Designing a minibinder against a DUF4426 domain-containing protein

The target is a DUF4426 domain-containing protein from Pseudomonadota.

Target sequence: MKILFSSLLAISMLIGSSVQAQVPLLPDGETMLLTVFLKHDQTMNNSQRGELLEKTGFNDTFPPEGVEIVDHYVMMGIGQVIVLRMPPDHLRRVNVAIELGAWGAYQTEFYITYDLAEARRAAAAQ

Starting binder sequence: HDDDDDDDDDESMNERFVKVVDKRFDKQIKQFKKGAPDMSPDDVDMYEKQFYDNYDIIIDEIKSS

In silico complex, binder last:
Amino acid sequence: MKILFSSLLAISMLIGSSVQAQVPLLPDGETMLLTVFLKHDQTMNNSQRGELLEKTGFNDTFPPEGVEIVDHYVMMGIGQVIVLRMPPDHLRRVNVAIELGAWGAYQTEFYITYDLAEARRAAAAQ
Amino acid sequence: HDDDDDDDDDESMNERFVKVVDKRFDKQIKQFKKGAPDMSPDDVDMYEKQFYDNYDIIIDEIKSS
């Protein structure tokens, strides 16, 4: 029942207040992409990692408000790769969320990312 | 005018690509700087370095292709 979010809810997402519209519009600037690596610490097993993430609530609180997950991958043997979209002045929200939720469970890295395929398409359309 | 159009036709796709990247980079770093005072200095230094390093890498790859 709660899980269903029926076809009427899908229509409501098109007609009424859509949950998909929770990513805020960016009045003052262009969005950016950020790639976060959550790399496994080889000294920690999956049970230990899961306990830390449950304690911090990371899986329930990430991403922070105003930040969108665009892509989310598991790289077997490495860890997770999460591609995020946000306004550049929201970068702090990501760093804070990762520090509070994922430090101790992962080795974390942050990389500003450009989608060159999209930029090439945009240049071609000009 | 027509010669100018021919010169514009000589503008490669790579040059148009660079213009798209430049425009977006300018907007992004300006907006990043608006948020930077609230970030830790180490995070600001990391991201600011990346903004310029990513720009240089992308531009070099476009120009070499």

All structures and effects described here come from a structural model and, though likely, have not been verified by experiment.

What happens when the binder's asparagine 54, in its second helix, is changed to leucine?

Prediction: Binding is improved. Asn54 hydrogen-bonds to the backbone of target Ile112, whereas leucine packs against Ile112 and Thr113, and binder Phe25 gains contact with target Tyr114. Nonpolar packing seems worth more here than the hydrogen bond. This mutant becomes the parent, the design on which further substitutions are made.

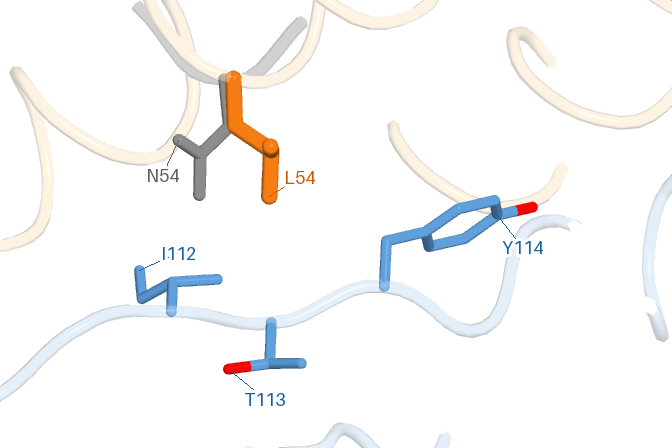
Asparagine 54 to leucine beside target Ile112, Thr113 and Tyr114, with the old side chain gray, the new one orange and target residues blue. The close-ups each come from a single predicted structure, whose polar contacts are dashed; the description keeps to bonds found in a majority of the models.

How does the binder fare with arginine 24 to isoleucine in the first helix and glutamine 50 to phenylalanine in the second?

Prediction: Affinity is reduced, and the binder docks differently. Arg24 loses its salt bridge to target Glu118, and Gln50 its hydrogen bonds to the backbone of target Phe110 and Ile112. Ile24 instead meets Phe110 and Ile112, while Phe50 meets target Leu25, Thr113 and Tyr114. The lost polar contacts may have helped orient the binder. The parent stays.

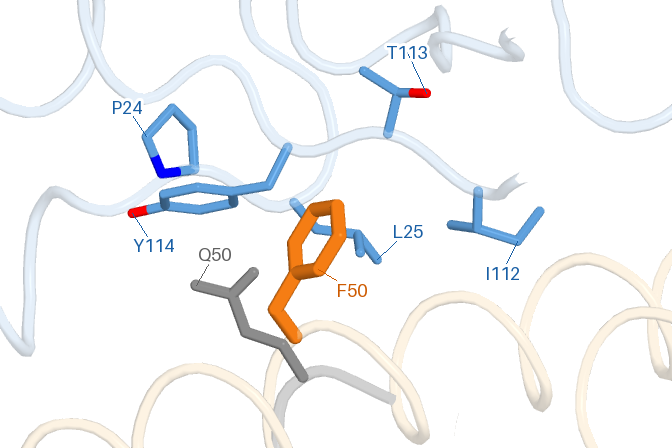
Glutamine 50 to phenylalanine near target Leu25, Thr113 and Tyr114, with the old binder laid onto the new pose.

What follows from changing binder lysine 27 to histidine and isoleucine 58 to phenylalanine?

Prediction: The mutant is expected to be a weaker binder and is set aside. Position 27 shifts from target Glu30 to Gly29, and position 58 from target Tyr114 to Leu116. Removing a positive charge beside Glu30 could matter, as could the bulkier ring at 58, but their effects cannot be separated.

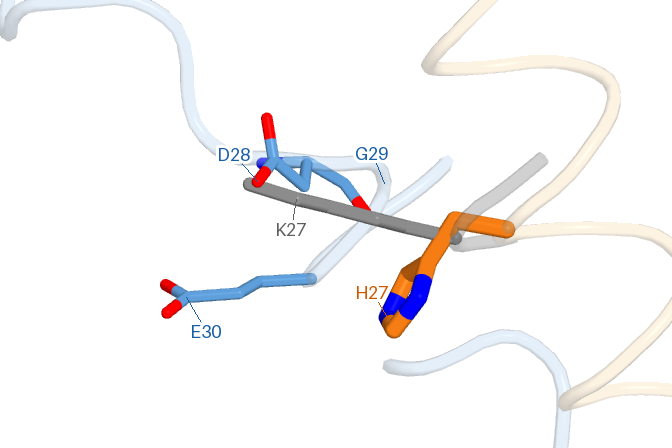
Lysine 27 to histidine near target Asp28, Gly29 and Glu30.

What does glutamine 31 to lysine do in the binder's first helix?

Prediction: Binding is essentially unchanged. Lysine keeps glutamine's contact with target Pro88 and also reaches Asp89, though without forming a salt bridge. The parent keeps Gln31.

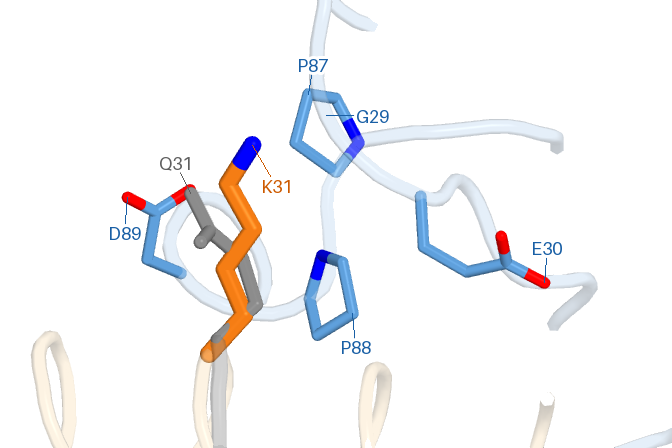
Glutamine 31 to lysine near target Pro88 and Asp89.

How does the binder respond to valine 21 to isoleucine?

Prediction: There is a loss of affinity. Both side chains touch target Tyr114, but binder Phe17 loses target Leu116 and binder Gln28 loses target Met32. The extra carbon may nudge the first helix out of place, so valine is retained.

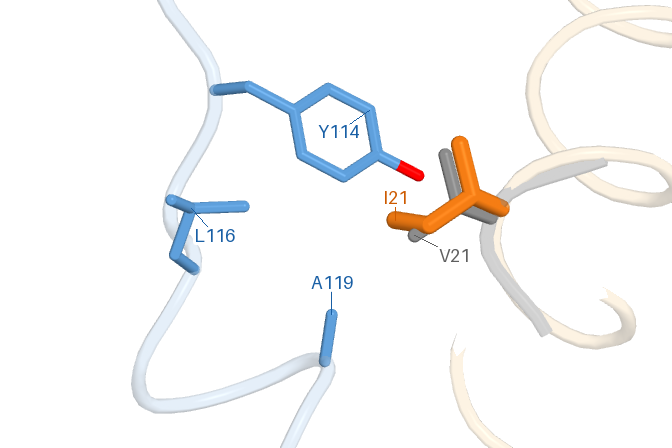
Valine 21 to isoleucine near target Tyr114, Leu116 and Ala119.

What is the effect of binder arginine 24 to glutamine?

Prediction: Binding is greatly reduced. The salt bridge to target Glu118 disappears, and the binder adopts another orientation, with Gln24 hydrogen-bonding to the backbone of target Phe110. In this parent, Arg24 appears to help hold the binder in position, and it stays.

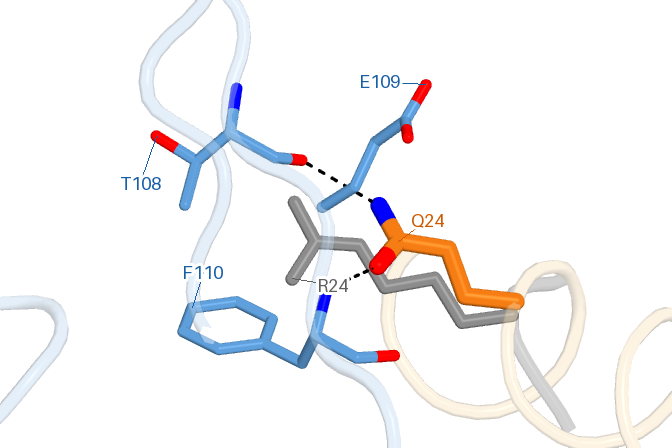
Arginine 24 to glutamine near target Thr108, Glu109 and Phe110, with the old binder laid onto the new pose.

What about aspartate 43 to glutamate, in the binder's second helix?

Prediction: This substitution is expected to reduce affinity and is not kept. Glutamate preserves the hydrogen bond to target Asn95, but binder Met39 loses target Leu91 and binder Tyr47 loses target Leu34. The longer side chain may hold this end of the helix away from the nonpolar surface.

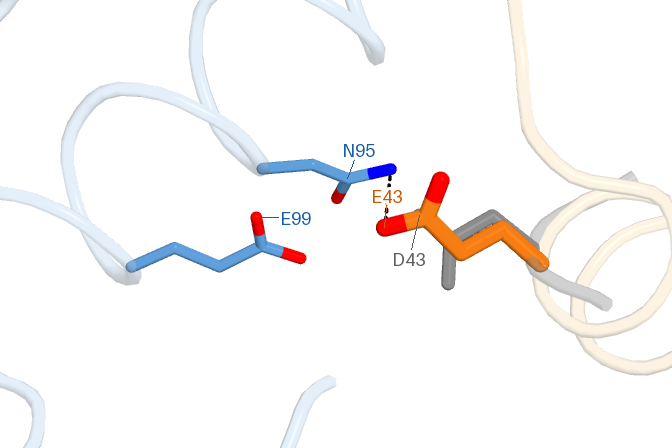
Aspartate 43 to glutamate near target Asn95 and Glu99.

What happens when binder valine 20 is changed to glutamate?

Prediction: A weaker binder is expected. Val20 rests against Ala122 and Ala123 in a target helix, while glutamate finds no stable contact. These small nonpolar residues offer a charge no partner, which probably explains the loss. Valine remains.

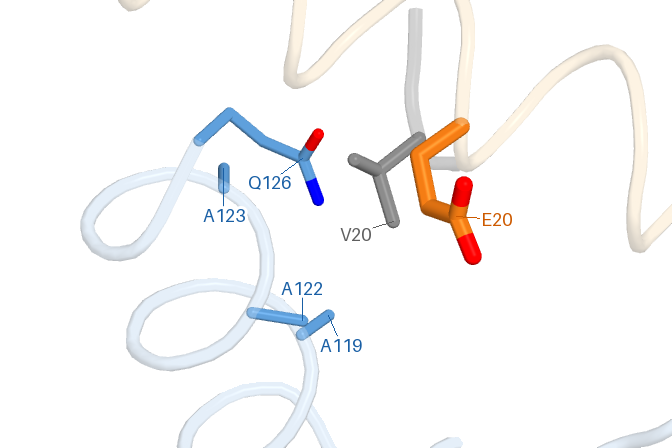
Valine 20 to glutamate near target Ala119, Ala122 and Ala123.

How does binder phenylalanine 25 to leucine compare with the parent?

Prediction: Binding is reduced. Leucine still touches target Tyr114, but binder Phe17 loses target Ala123 and binder Leu54 loses target Thr113. The larger ring may support the packing of both binder helices, and the parent keeps it.

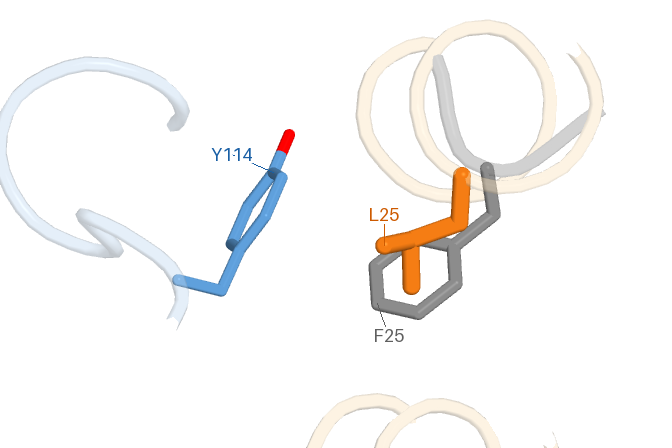
Phenylalanine 25 to leucine beside target Tyr114.

What comes of pairing arginine 24 to aspartate with glutamine 28 to tyrosine in the binder?

Prediction: The pair is expected to enhance affinity. Asp24 gives up the salt bridge to target Glu118 and instead hydrogen-bonds to and packs against target Tyr114. Tyr28 keeps glutamine's hydrogen bond to the target Thr31 backbone and its contacts with Met32 and Pro88, while also reaching Tyr114. Binder Phe51 gains target Leu91. Closer packing around Tyr114 may make the salt bridge dispensable, though neither substitution can be credited alone. This mutant is the new parent.

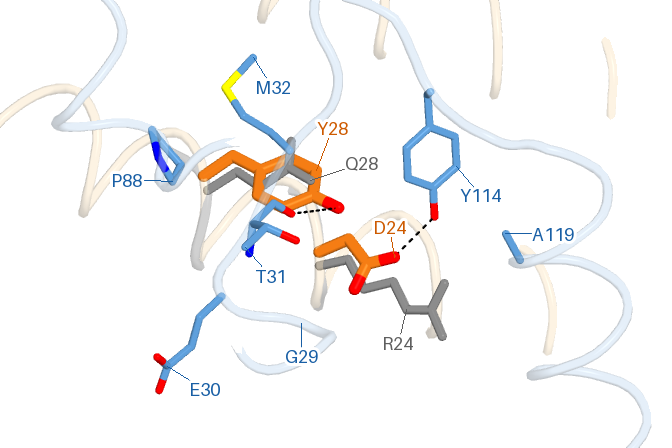
Arginine 24 to aspartate and glutamine 28 to tyrosine near target Thr31, Met32, Pro88 and Tyr114.

How does this parent respond to aspartate 8 to proline together with glutamine 31 to lysine?

Prediction: There is no clear gain or loss. Binder position 8 lies in a loop and has no lasting target contact with either side chain. Lys31 stays against target Pro88 and forms a salt bridge to target Glu30, perhaps too exposed to water to add much. Neither is adopted.

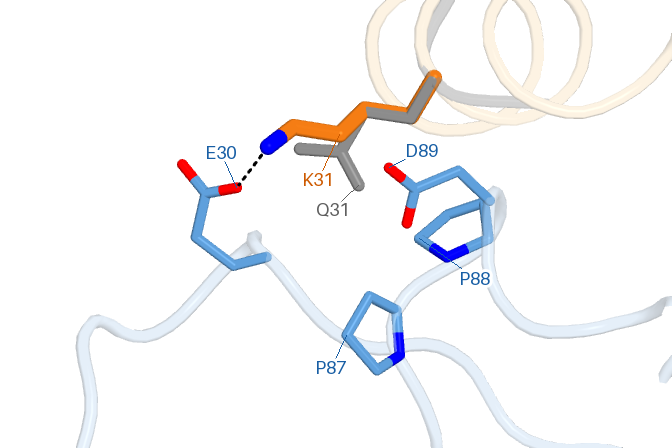
Glutamine 31 to lysine near target Glu30 and Pro88.

What do arginine 16 to tyrosine and tyrosine 47 to phenylalanine do to the binder?

Prediction: Affinity falls, so the parent stands. Tyr16 packs against target Gln126, which arginine only grazes. Phe47 retains target Leu91, Phe110 and Ile112, but loses Leu34 and the hydrogen bond to Asn95. Binder Met39 and Met46 also lose contacts. The missing hydroxyl is a plausible cause, although it is not tested alone.

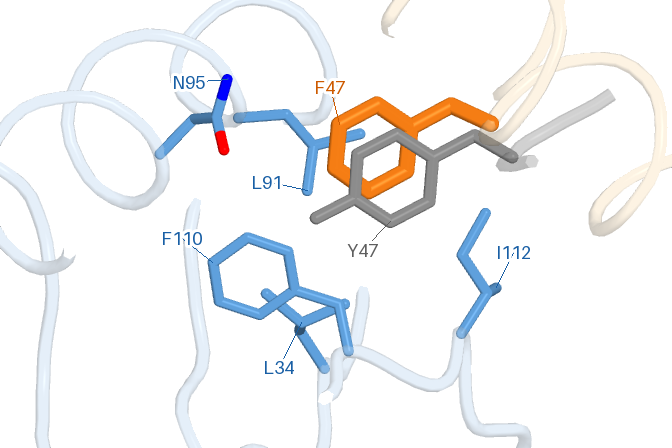
Tyrosine 47 to phenylalanine among target Leu34, Leu91, Asn95, Phe110 and Ile112.

What changes with binder phenylalanine 17 to methionine?

Prediction: Binding stays about the same. Methionine keeps target Leu116 and Arg120 and trades Ala119 for Ala123. A flexible chain seems to cover this helix face about as well as a ring. Phe17 stays in the parent.

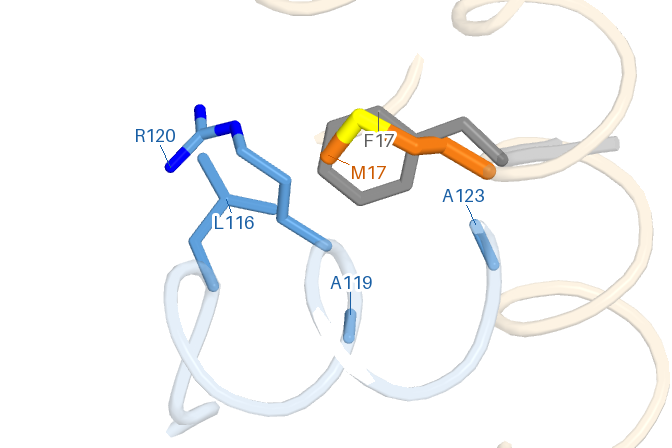
Phenylalanine 17 to methionine near target Leu116, Ala119, Arg120 and Ala123.

What results from binder aspartate 24 to valine combined with phenylalanine 51 to histidine?

Prediction: The loss is large, and the model cannot place the binder reliably. In the parent, which is retained, Asp24 hydrogen-bonds to target Tyr114 and Phe51 sits against target Met32, Leu91 and Ile112. Valine's side chain cannot make that bond, and histidine is more polar than this patch probably prefers. Either or both could be responsible.

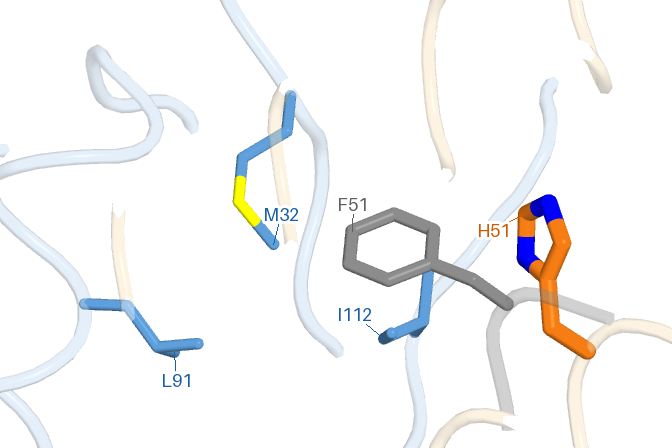
Phenylalanine 51 to histidine, with target Met32, Leu91 and Ile112.

How does the binder fare with leucine 54 to aspartate?

Prediction: It is expected to be a much weaker binder, and leucine stays. Aspartate loses the packing against target Ile112 and Thr113 and finds no stable partner, while binder Met39 loses target Leu91. Leucine outperforms both asparagine and aspartate, which suggests this site favors a nonpolar side chain.

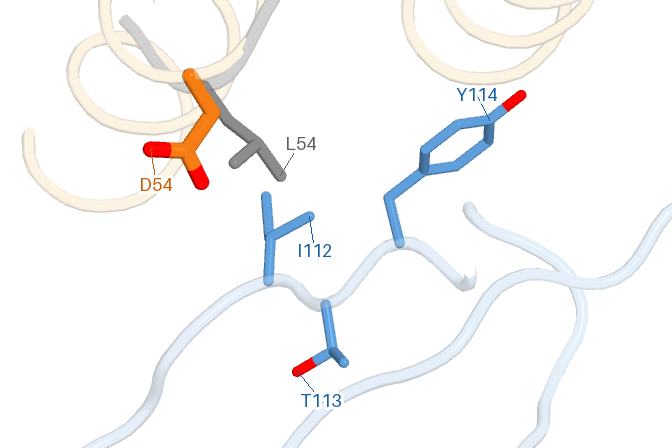
Leucine 54 to aspartate near target Ile112, Thr113 and Tyr114.

What is the effect of binder phenylalanine 17 to glutamine?

Prediction: Binding is effectively unchanged. Gln17 gives up target Leu116 and Ala119, but hydrogen-bonds to Arg120 and touches Ala123. Binder Ile62 picks up Leu116 and binder Ser65 bonds to Arg120, while Tyr28 loses its bond to target Thr31. These changes appear to offset one another, and the parent is kept.

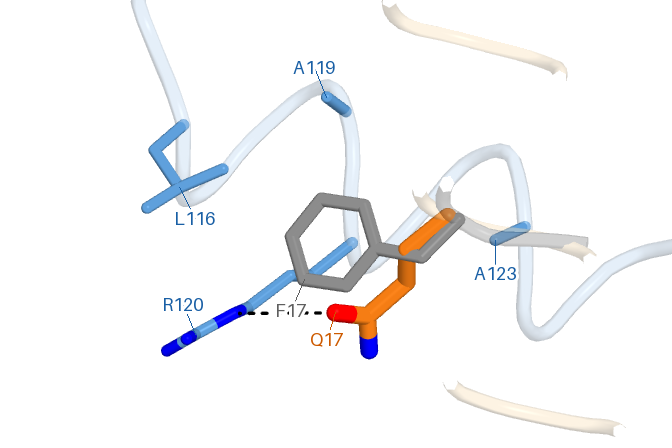
Phenylalanine 17 to glutamine near target Leu116, Ala119, Arg120 and Ala123.

The best design overall carries asparagine 54 to leucine, arginine 24 to aspartate and glutamine 28 to tyrosine. It is predicted to bind far better than the starting design, with a confidently modelled interface.

Final binder sequence: HDDDDDDDDDESMNERFVKVVDKDFDKYIKQFKKGAPDMSPDDVDMYEKQFYDLYDIIIDEIKSS

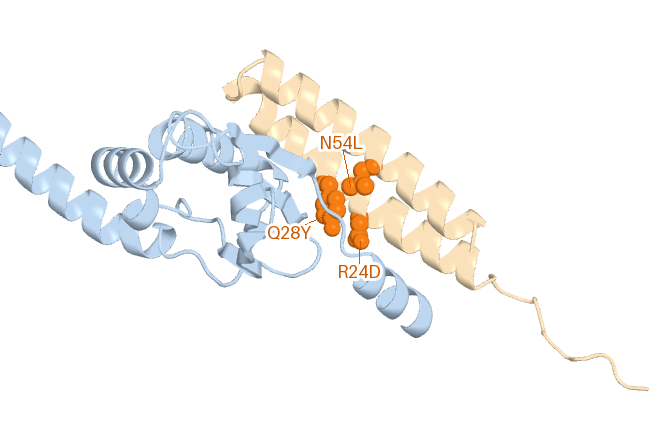
The final complex, with the target pale blue, the binder pale orange and side chains that differ from the start as orange spheres.

For this target, the predictions favor a nonpolar center with well-placed hydrogen bonds around it. The binder's second helix covers target Met32, Leu91, Phe110 and Ile112, using Tyr47, Phe51 and Leu54. Binder Gln50 bonds to the target's strand backbone, and binder Asp43 and Tyr47 to target Asn95. The first helix surrounds target Tyr114 with compact Val21, aromatic Phe25, and Asp24 paired with Tyr28, while nonpolar Val20 rests on the target's helix alanines. Binder positions 17 and 31 tolerate the alternatives tried.

The predictions argue against a negative charge at binder position 20 or 54, longer side chains at 21 or 43, and a smaller one at 25. They also disfavor leaving position 24 without a polar link to target Glu118 or Tyr114. Replacing Tyr47, Gln50 or Phe51 looks risky too, though that evidence comes only from double mutants.